Biochemist: The target is the mRNA interferase RelE/StbE from Halanaerobiales: MKLKFHPEVKNDIDNLDGSVKPRLKSTLNKIKRSPELGKPLGNKSGIDLSGCLKIYFYRKKYRVVYQIMNEEEVMVWSVGKREDQVVYISAYKRILEKGR

The starting nanobody, numbered sequentially, is: QVQLQESGGGLVQAGGSLRLSCAASGGTLSYYDTAWFRQAPGKAREFAAGIRSIFSDIDYEDSVKGRFTISRDNAKNTMYLQMNSLKPEDTAVYYCAAQRPSLYDGLKSESLLDYWGKGTQVTVSS

Modelled complex:
Amino acid sequence: MKLKFHPEVKNDIDNLDGSVKPRLKSTLNKIKRSPELGKPLGNKSGIDLSGCLKIYFYRKKYRVVYQIMNEEEVMVWSVGKREDQVVYISAYKRILEKGR
Amino acid sequence: QVQLQESGGGLVQAGGSLRLSCAASGGTLSYYDTAWFRQAPGKAREFAAGIRSIFSDIDYEDSVKGRFTISRDNAKNTMYLQMNSLKPEDTAVYYCAAQRPSLYDGLKSESLLDYWGKGTQVTVSS
Repeated sequence: MKLKFHPEVKNDIDNLDGSVKPRLKSTLNKIKRSPELGKPLGNKSGIDLSGCLKIYFYRKKYRVVYQIMNEEEVMVWSVGKREDQVVYISAYKRILEKGR
Repeated sequence: QVQLQESGGGLVQAGGSLRLSCAASGGTLSYYDTAWFRQAPGKAREFAAGIRSIFSDIDYEDSVKGRFTISRDNAKNTMYLQMNSLKPEDTAVYYCAAQRPSLYDGLKSESLLDYWGKGTQVTVSS
């Protein structure tokens, strides 16, 4: 599968501590090989991420929100801390921009 | 929509050096995978060097490794190609190009790049 990113994911990653980045790279490789292993997301409190998946990494402190776009392509929408709703809000906003 | 403009081309003797610039407007260059392509007379446009957004990974075409250096200055929203030890075979129009970020895919294939500059001529005399 081809793994593509929303451009603002650059900022998500730059905000991570240096120790997290190798674990993120390992997790992105897992998503590229086996994107179906993520847990499905849904609509919660008006944040509709139906059709998206998540995977936790780095002792489940962080997560990647992504979507299987077609048979060849996966889109990464956001990366962030597990305890922070910013990752879901960011994914939602970026998807709405791209849905245009 | 990001727009790209090259500068710094010219005529140089073999063994010489040139530095190409690619200035971006309408978008932030570091948010994209970016590359230099070149097209020699009568040949297809081909990848020379590239730098990816997400982890800043850099790739070079084998014939330019050790001679060319790609870099970015994010404060100036500009990408560079430092070309040293130039050979007549390096004579080409050089283009900067950009694509949406990818982990390992695209970048080296002309057909996958979303944004292109107009090109700048580099001529290396023997």

Structural biologist: Nothing here is measured: every structure and outcome is a computational prediction.

Biochemist: For the first round, tell me whether Y31K+L112N affects binding.

Structural biologist: The binder's Tyr31, in CDR1, rests against target Pro7, Lys10 and Asn11, while Leu112 in CDR3 has no lasting contact. Predicted binding improves, making this the reference, our best design so far. Lys31 forms a salt bridge with target Glu8 and Asn112 stays uninvolved, though neither mutation is tested alone.

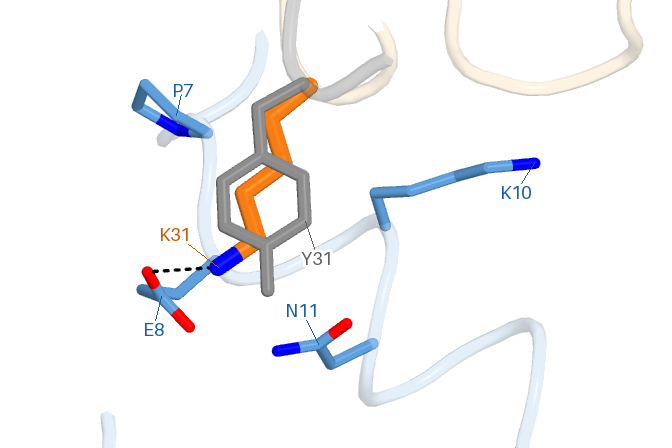
Y31K beside target Pro7, Glu8, Lys10 and Asn11, with the old side chain gray, the new orange and target residues blue. Only one of the repeated predictions is pictured each time, with dashes for its possible hydrogen bonds; the discussion ignores those that don't recur across predictions.

Biochemist: If the reference acquires Y32F+Y104F, which way does predicted binding move?

Structural biologist: Tyr32 in CDR1 touches target Pro7; Tyr104 in CDR3 hydrogen-bonds to target Asn29 and lies against Lys32. Sharply downward, most likely. Both rings still pack, but Phe104 lacks the hydroxyl for that bond, a plausible but unisolated cause.

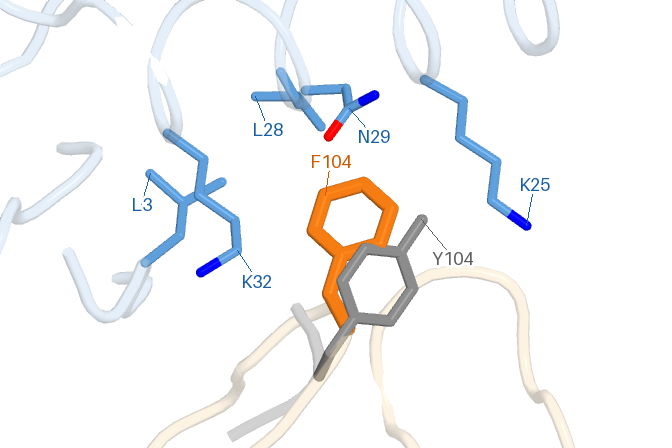
Y104F with target Leu3, Leu28, Asn29 and Lys32.

Biochemist: Briefly: S53T+Y104N and binding?

Structural biologist: Ser53 in CDR2 has a backbone hydrogen bond with target Lys10, and Tyr104 spans Asn29 and Lys32. The pair is predicted to impair binding. Thr53 keeps its bond, whereas Asn104 only grazes Asn29, so I suspect the missing tyrosine.

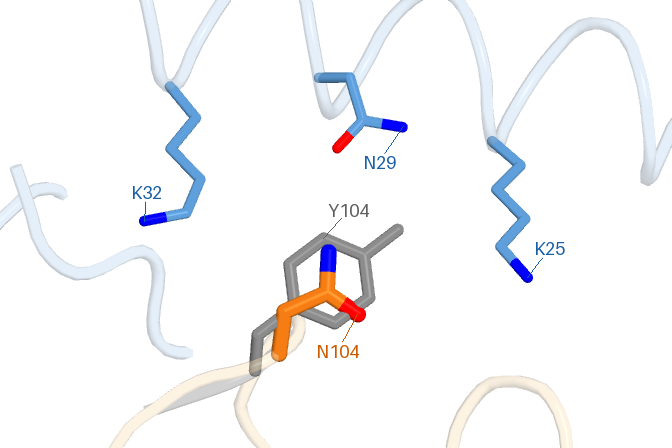
Y104N with target Lys25, Asn29 and Lys32.

Biochemist: Is I54G predicted to bind more tightly, and so worth synthesizing?

Structural biologist: Ile54 in CDR2 sits against target Phe5 and Ile13. No, it is predicted to bind far worse. No reliable binding arrangement emerges; presumably glycine leaves that hydrophobic patch uncovered and loosens the loop.

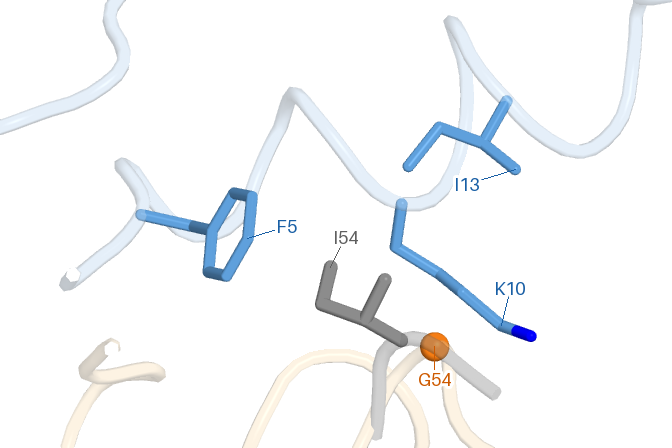
I54G laid onto the reference pose, with target Phe5, Lys10 and Ile13.

Biochemist: Would K31N help or hurt?

Structural biologist: Lys31 contacts target Pro7 and Lys10 and pairs with Glu8. Neither, by prediction, so lysine stays. Asn31 trades the salt bridge for a hydrogen bond to Pro7's backbone, suggesting that either polar contact serves.

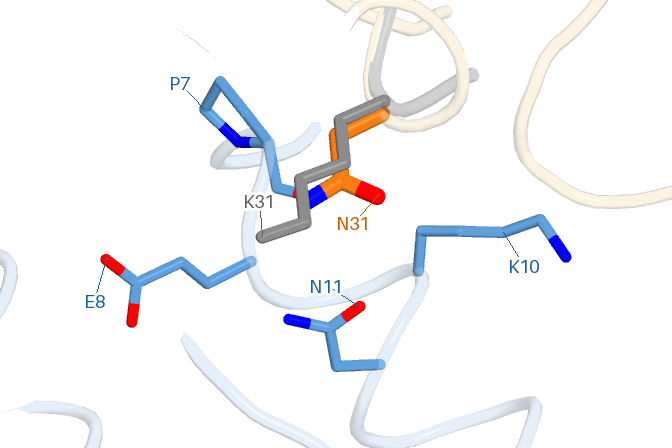
K31N with target Pro7, Glu8, Lys10 and Asn11.

Biochemist: Tell me whether D57K matters.

Structural biologist: Asp57 in CDR2 only brushes target Lys25 in this reference. It seems to: predicted binding weakens greatly, and the complex becomes uncertain. Putting a positive charge beside Lys25 probably replaces attraction with repulsion.

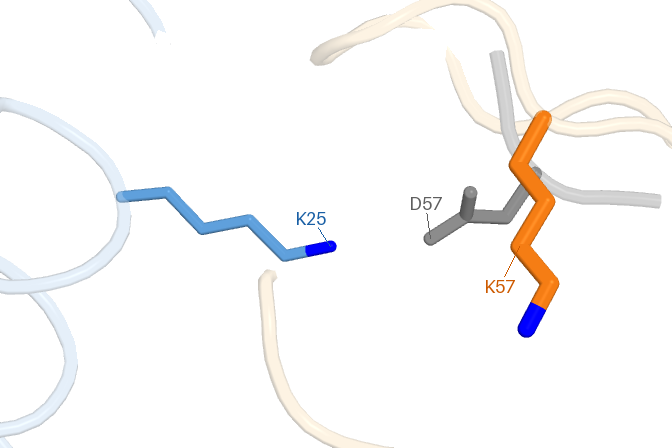
D57K with target Lys25.

Biochemist: Suppose the reference acquires K31T+D57V+Y104R. Which direction does predicted binding take?

Structural biologist: The old residues meet target Glu8, Lys25 and the Asn29/Lys32 pair, respectively. Steeply downward, most likely, with no trustworthy placement of the binder. Two charges and an aromatic ring vanish, and arginine might repel Lys32, but I can't apportion the blame.

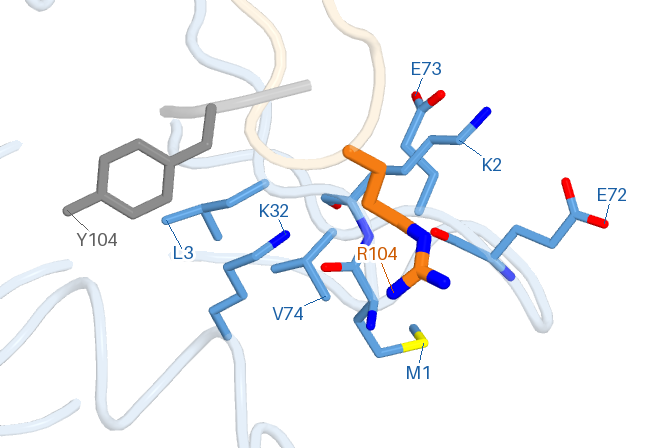
Y104R laid onto the reference pose, with target residues including Lys2, Leu3, Lys32 and Glu73.

Biochemist: Next round, in short: P101F and binding?

Structural biologist: Pro101 in CDR3 nestles against target Phe5 and Pro7, bonding backbone to backbone with Phe5. Predicted binding is badly impaired. Phe101 contacts Pro7 and Lys98 instead, the Phe5 bond passes to binder Ser102, and binder Leu103 loses its backbone bond to target Leu3. The bulky ring apparently shifts the loop along the target's strand.

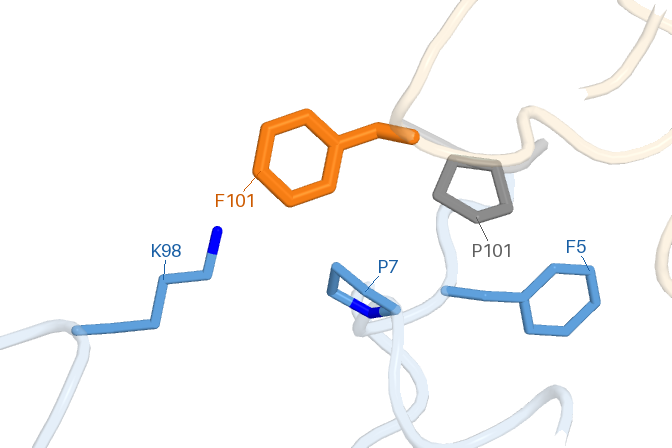
P101F with target Phe5, Pro7 and Lys98.

Biochemist: Is Y104S worth making?

Structural biologist: This changes only the tyrosine that engages target Asn29 and Lys32. No, it is predicted to bind worse. Ser104 hardly reaches Lys32 and loses the Asn29 bond, so a hydroxyl seems insufficient without the ring that positions it.

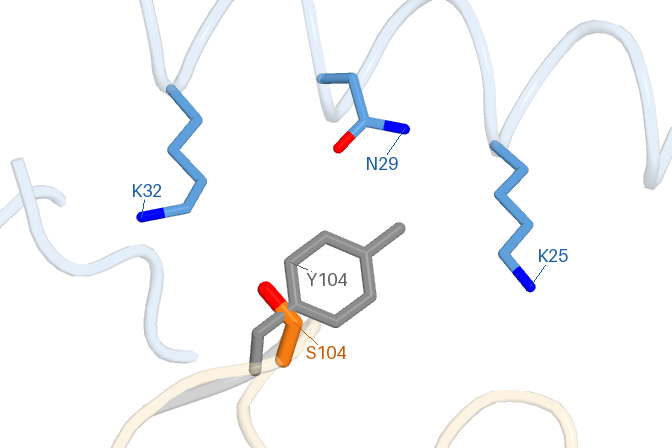
Y104S with target Lys25, Asn29 and Lys32.

Biochemist: Does Y32R help or hurt?

Structural biologist: Tyr32 leans on target Pro7. The prediction says hurt. Arg32 scarcely touches the proline and finds no new partner. Unpaired positive charge may be unwelcome near this lysine-rich surface, though the contacts don't establish that.

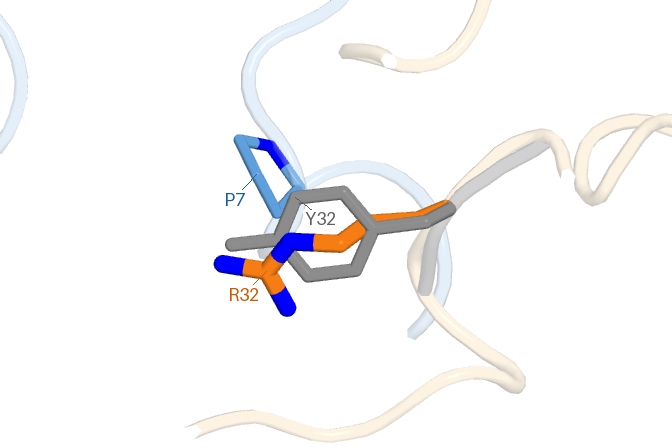
Y32R with target Pro7.

Biochemist: Tell me whether S30R affects binding.

Structural biologist: Ser30 in CDR1 just skims target Lys10. It seems to: predicted binding improves, and this becomes the reference. Arg30 lies along Lys10, hydrogen-bonds to Asn11 and forms a salt bridge with Asp14. Reaching those partners probably outweighs the like charge of Lys10.

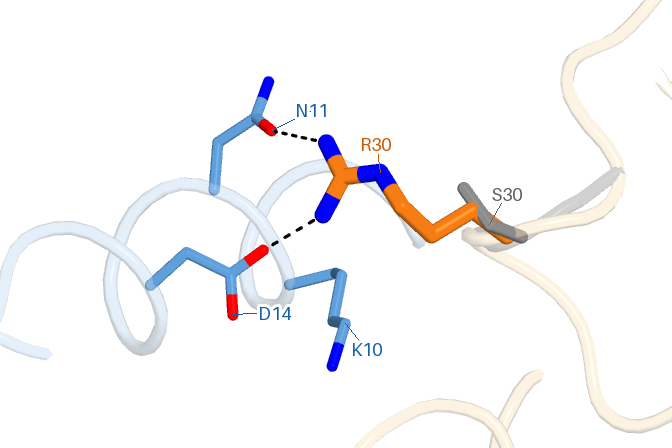
S30R with target Lys10, Asn11 and Asp14.

Biochemist: If the reference takes on I54V, where does predicted binding go?

Structural biologist: Ile54 covers target Phe5 and Ile13, and now has a backbone hydrogen bond with Lys10. Probably nowhere, so isoleucine stays. Valine preserves all of these; unlike glycine, it apparently supplies enough hydrophobic bulk.

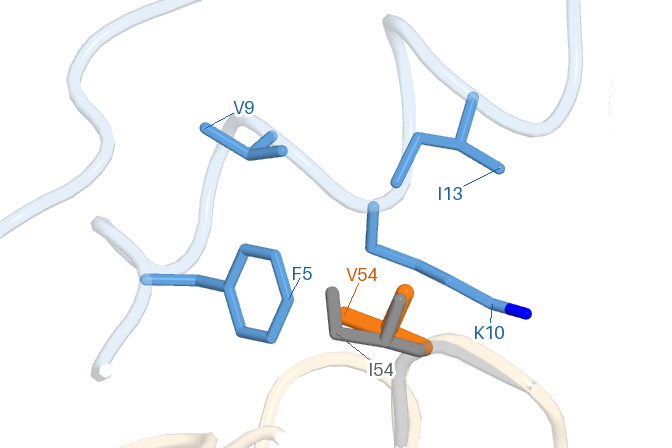
I54V with target Phe5, Val9, Lys10 and Ile13.

Biochemist: Briefly: K31M+S53G?

Structural biologist: Lys31 pairs with target Glu8, and Ser53 bonds through its backbone to Lys10. Predicted binding is severely impaired, with no dependable structure to inspect. Methionine offers neither lysine's nor asparagine's polar contact, and glycine may make CDR2 floppy; either could be responsible.

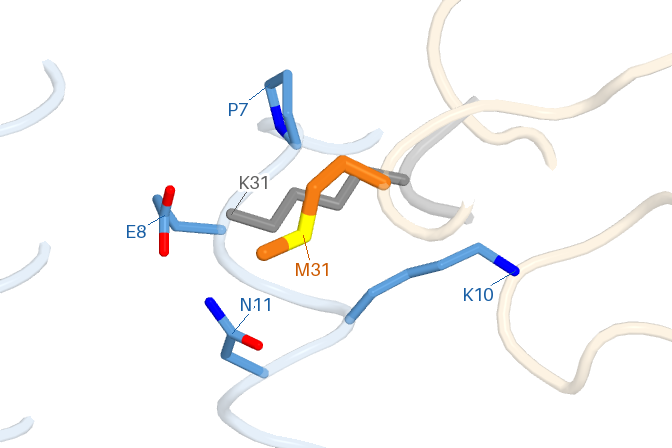
K31M with target Pro7, Glu8, Lys10 and Asn11.

Biochemist: Is this round's Y32L+S56D+P101L worth synthesizing?

Structural biologist: Tyr32 touches target Pro7, Ser56 in CDR2 grazes Lys10, and Pro101 holds Phe5 and Pro7. Yes, binding is predicted to tighten, and this is the new reference. Asp56 forms a salt bridge with Lys10, despite nearby target Asp14. Leu101 retains proline's packing and backbone bond, while Leu32 makes no steady contact. Elsewhere, binder Arg100 pairs with target Glu73. The added salt bridges may explain the gain, but no single mutation can be credited.

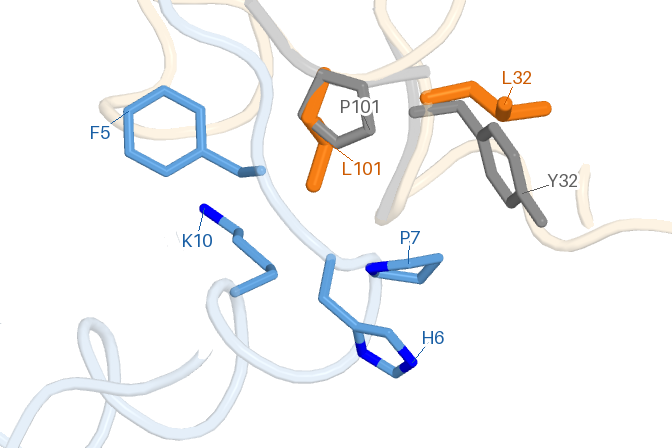
P101L and Y32L with target Phe5, His6, Pro7 and Lys10.

Biochemist: Would S102T help or hurt?

Structural biologist: Ser102 in CDR3 lies against target Lys4. Neither is expected, so serine stays. Threonine keeps that contact, and its extra methyl seems to add nothing useful.

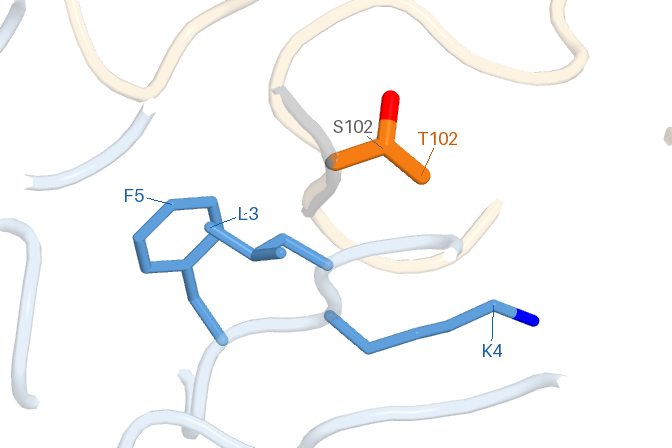
S102T with target Leu3, Lys4 and Phe5.

Biochemist: Tell me whether L101Y+S102R affects binding.

Structural biologist: Leu101 holds target Phe5 and Pro7, and Ser102 touches Lys4. It seems to: predicted binding weakens drastically. Tyr101 contacts Pro7 and Met75 but loses the Phe5 backbone bond, and Arg102 makes only glancing contact. Binder Tyr104 now bonds to target Leu3's backbone, suggesting the loop has slipped. That echoes P101F, although arginine may contribute.

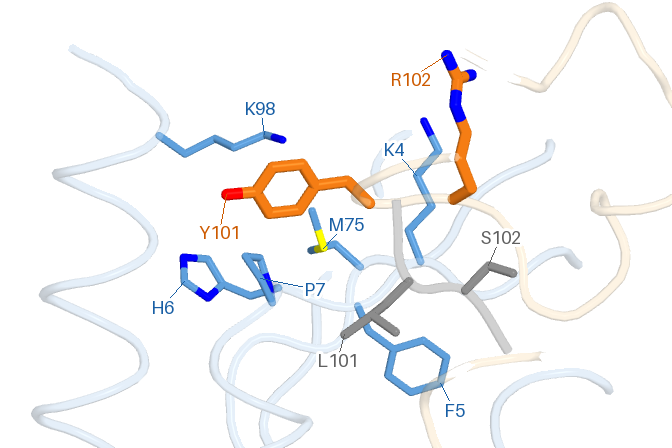
L101Y and S102R, with the old binder laid onto the new pose, beside target Lys4, Phe5, Pro7 and Met75.

Biochemist: Which design is best overall?

Structural biologist: The one carrying S30R+Y31K+Y32L+S56D+P101L+L112N, predicted to bind far better than the start, with a confidently modelled interface: QVQLQESGGGLVQAGGSLRLSCAASGGTLRKLDTAWFRQAPGKAREFAAGIRSIFDDIDYEDSVKGRFTISRDNAKNTMYLQMNSLKPEDTAVYYCAAQRLSLYDGLKSESNLDYWGKGTQVTVSS

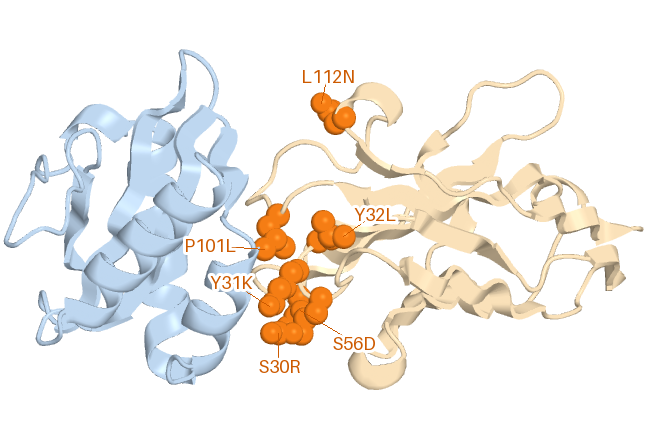
The final complex, target pale blue and binder pale orange, with side chains that differ from the start as orange spheres.

Biochemist: So what does this target want from a binder?

Structural biologist: The predictions favor a hydrophobic center ringed by matched charges. Binder position 54 needs a branched hydrophobic residue, isoleucine or valine, over target Phe5 and Ile13. Phe55 and Leu103, never varied, cover neighboring surface including target Leu28. CDR3 should keep its backbone bonds from positions 101 and 103 to target Phe5 and Leu3, with proline or leucine at 101, serine or threonine at 102, and tyrosine at 104 for target Asn29 and Lys32.

Around the rim, the favored design pairs binder Arg30 with target Asp14, Lys31 with Glu8, Asp56 with Lys10, Asp57 with Lys25, Arg100 with Glu73 and Asp105 with Lys32, though asparagine also serves at 31. The predictions argue against glycine at 54, aromatic rings at 101, replacing Tyr104, and positive charge at 32 or 57.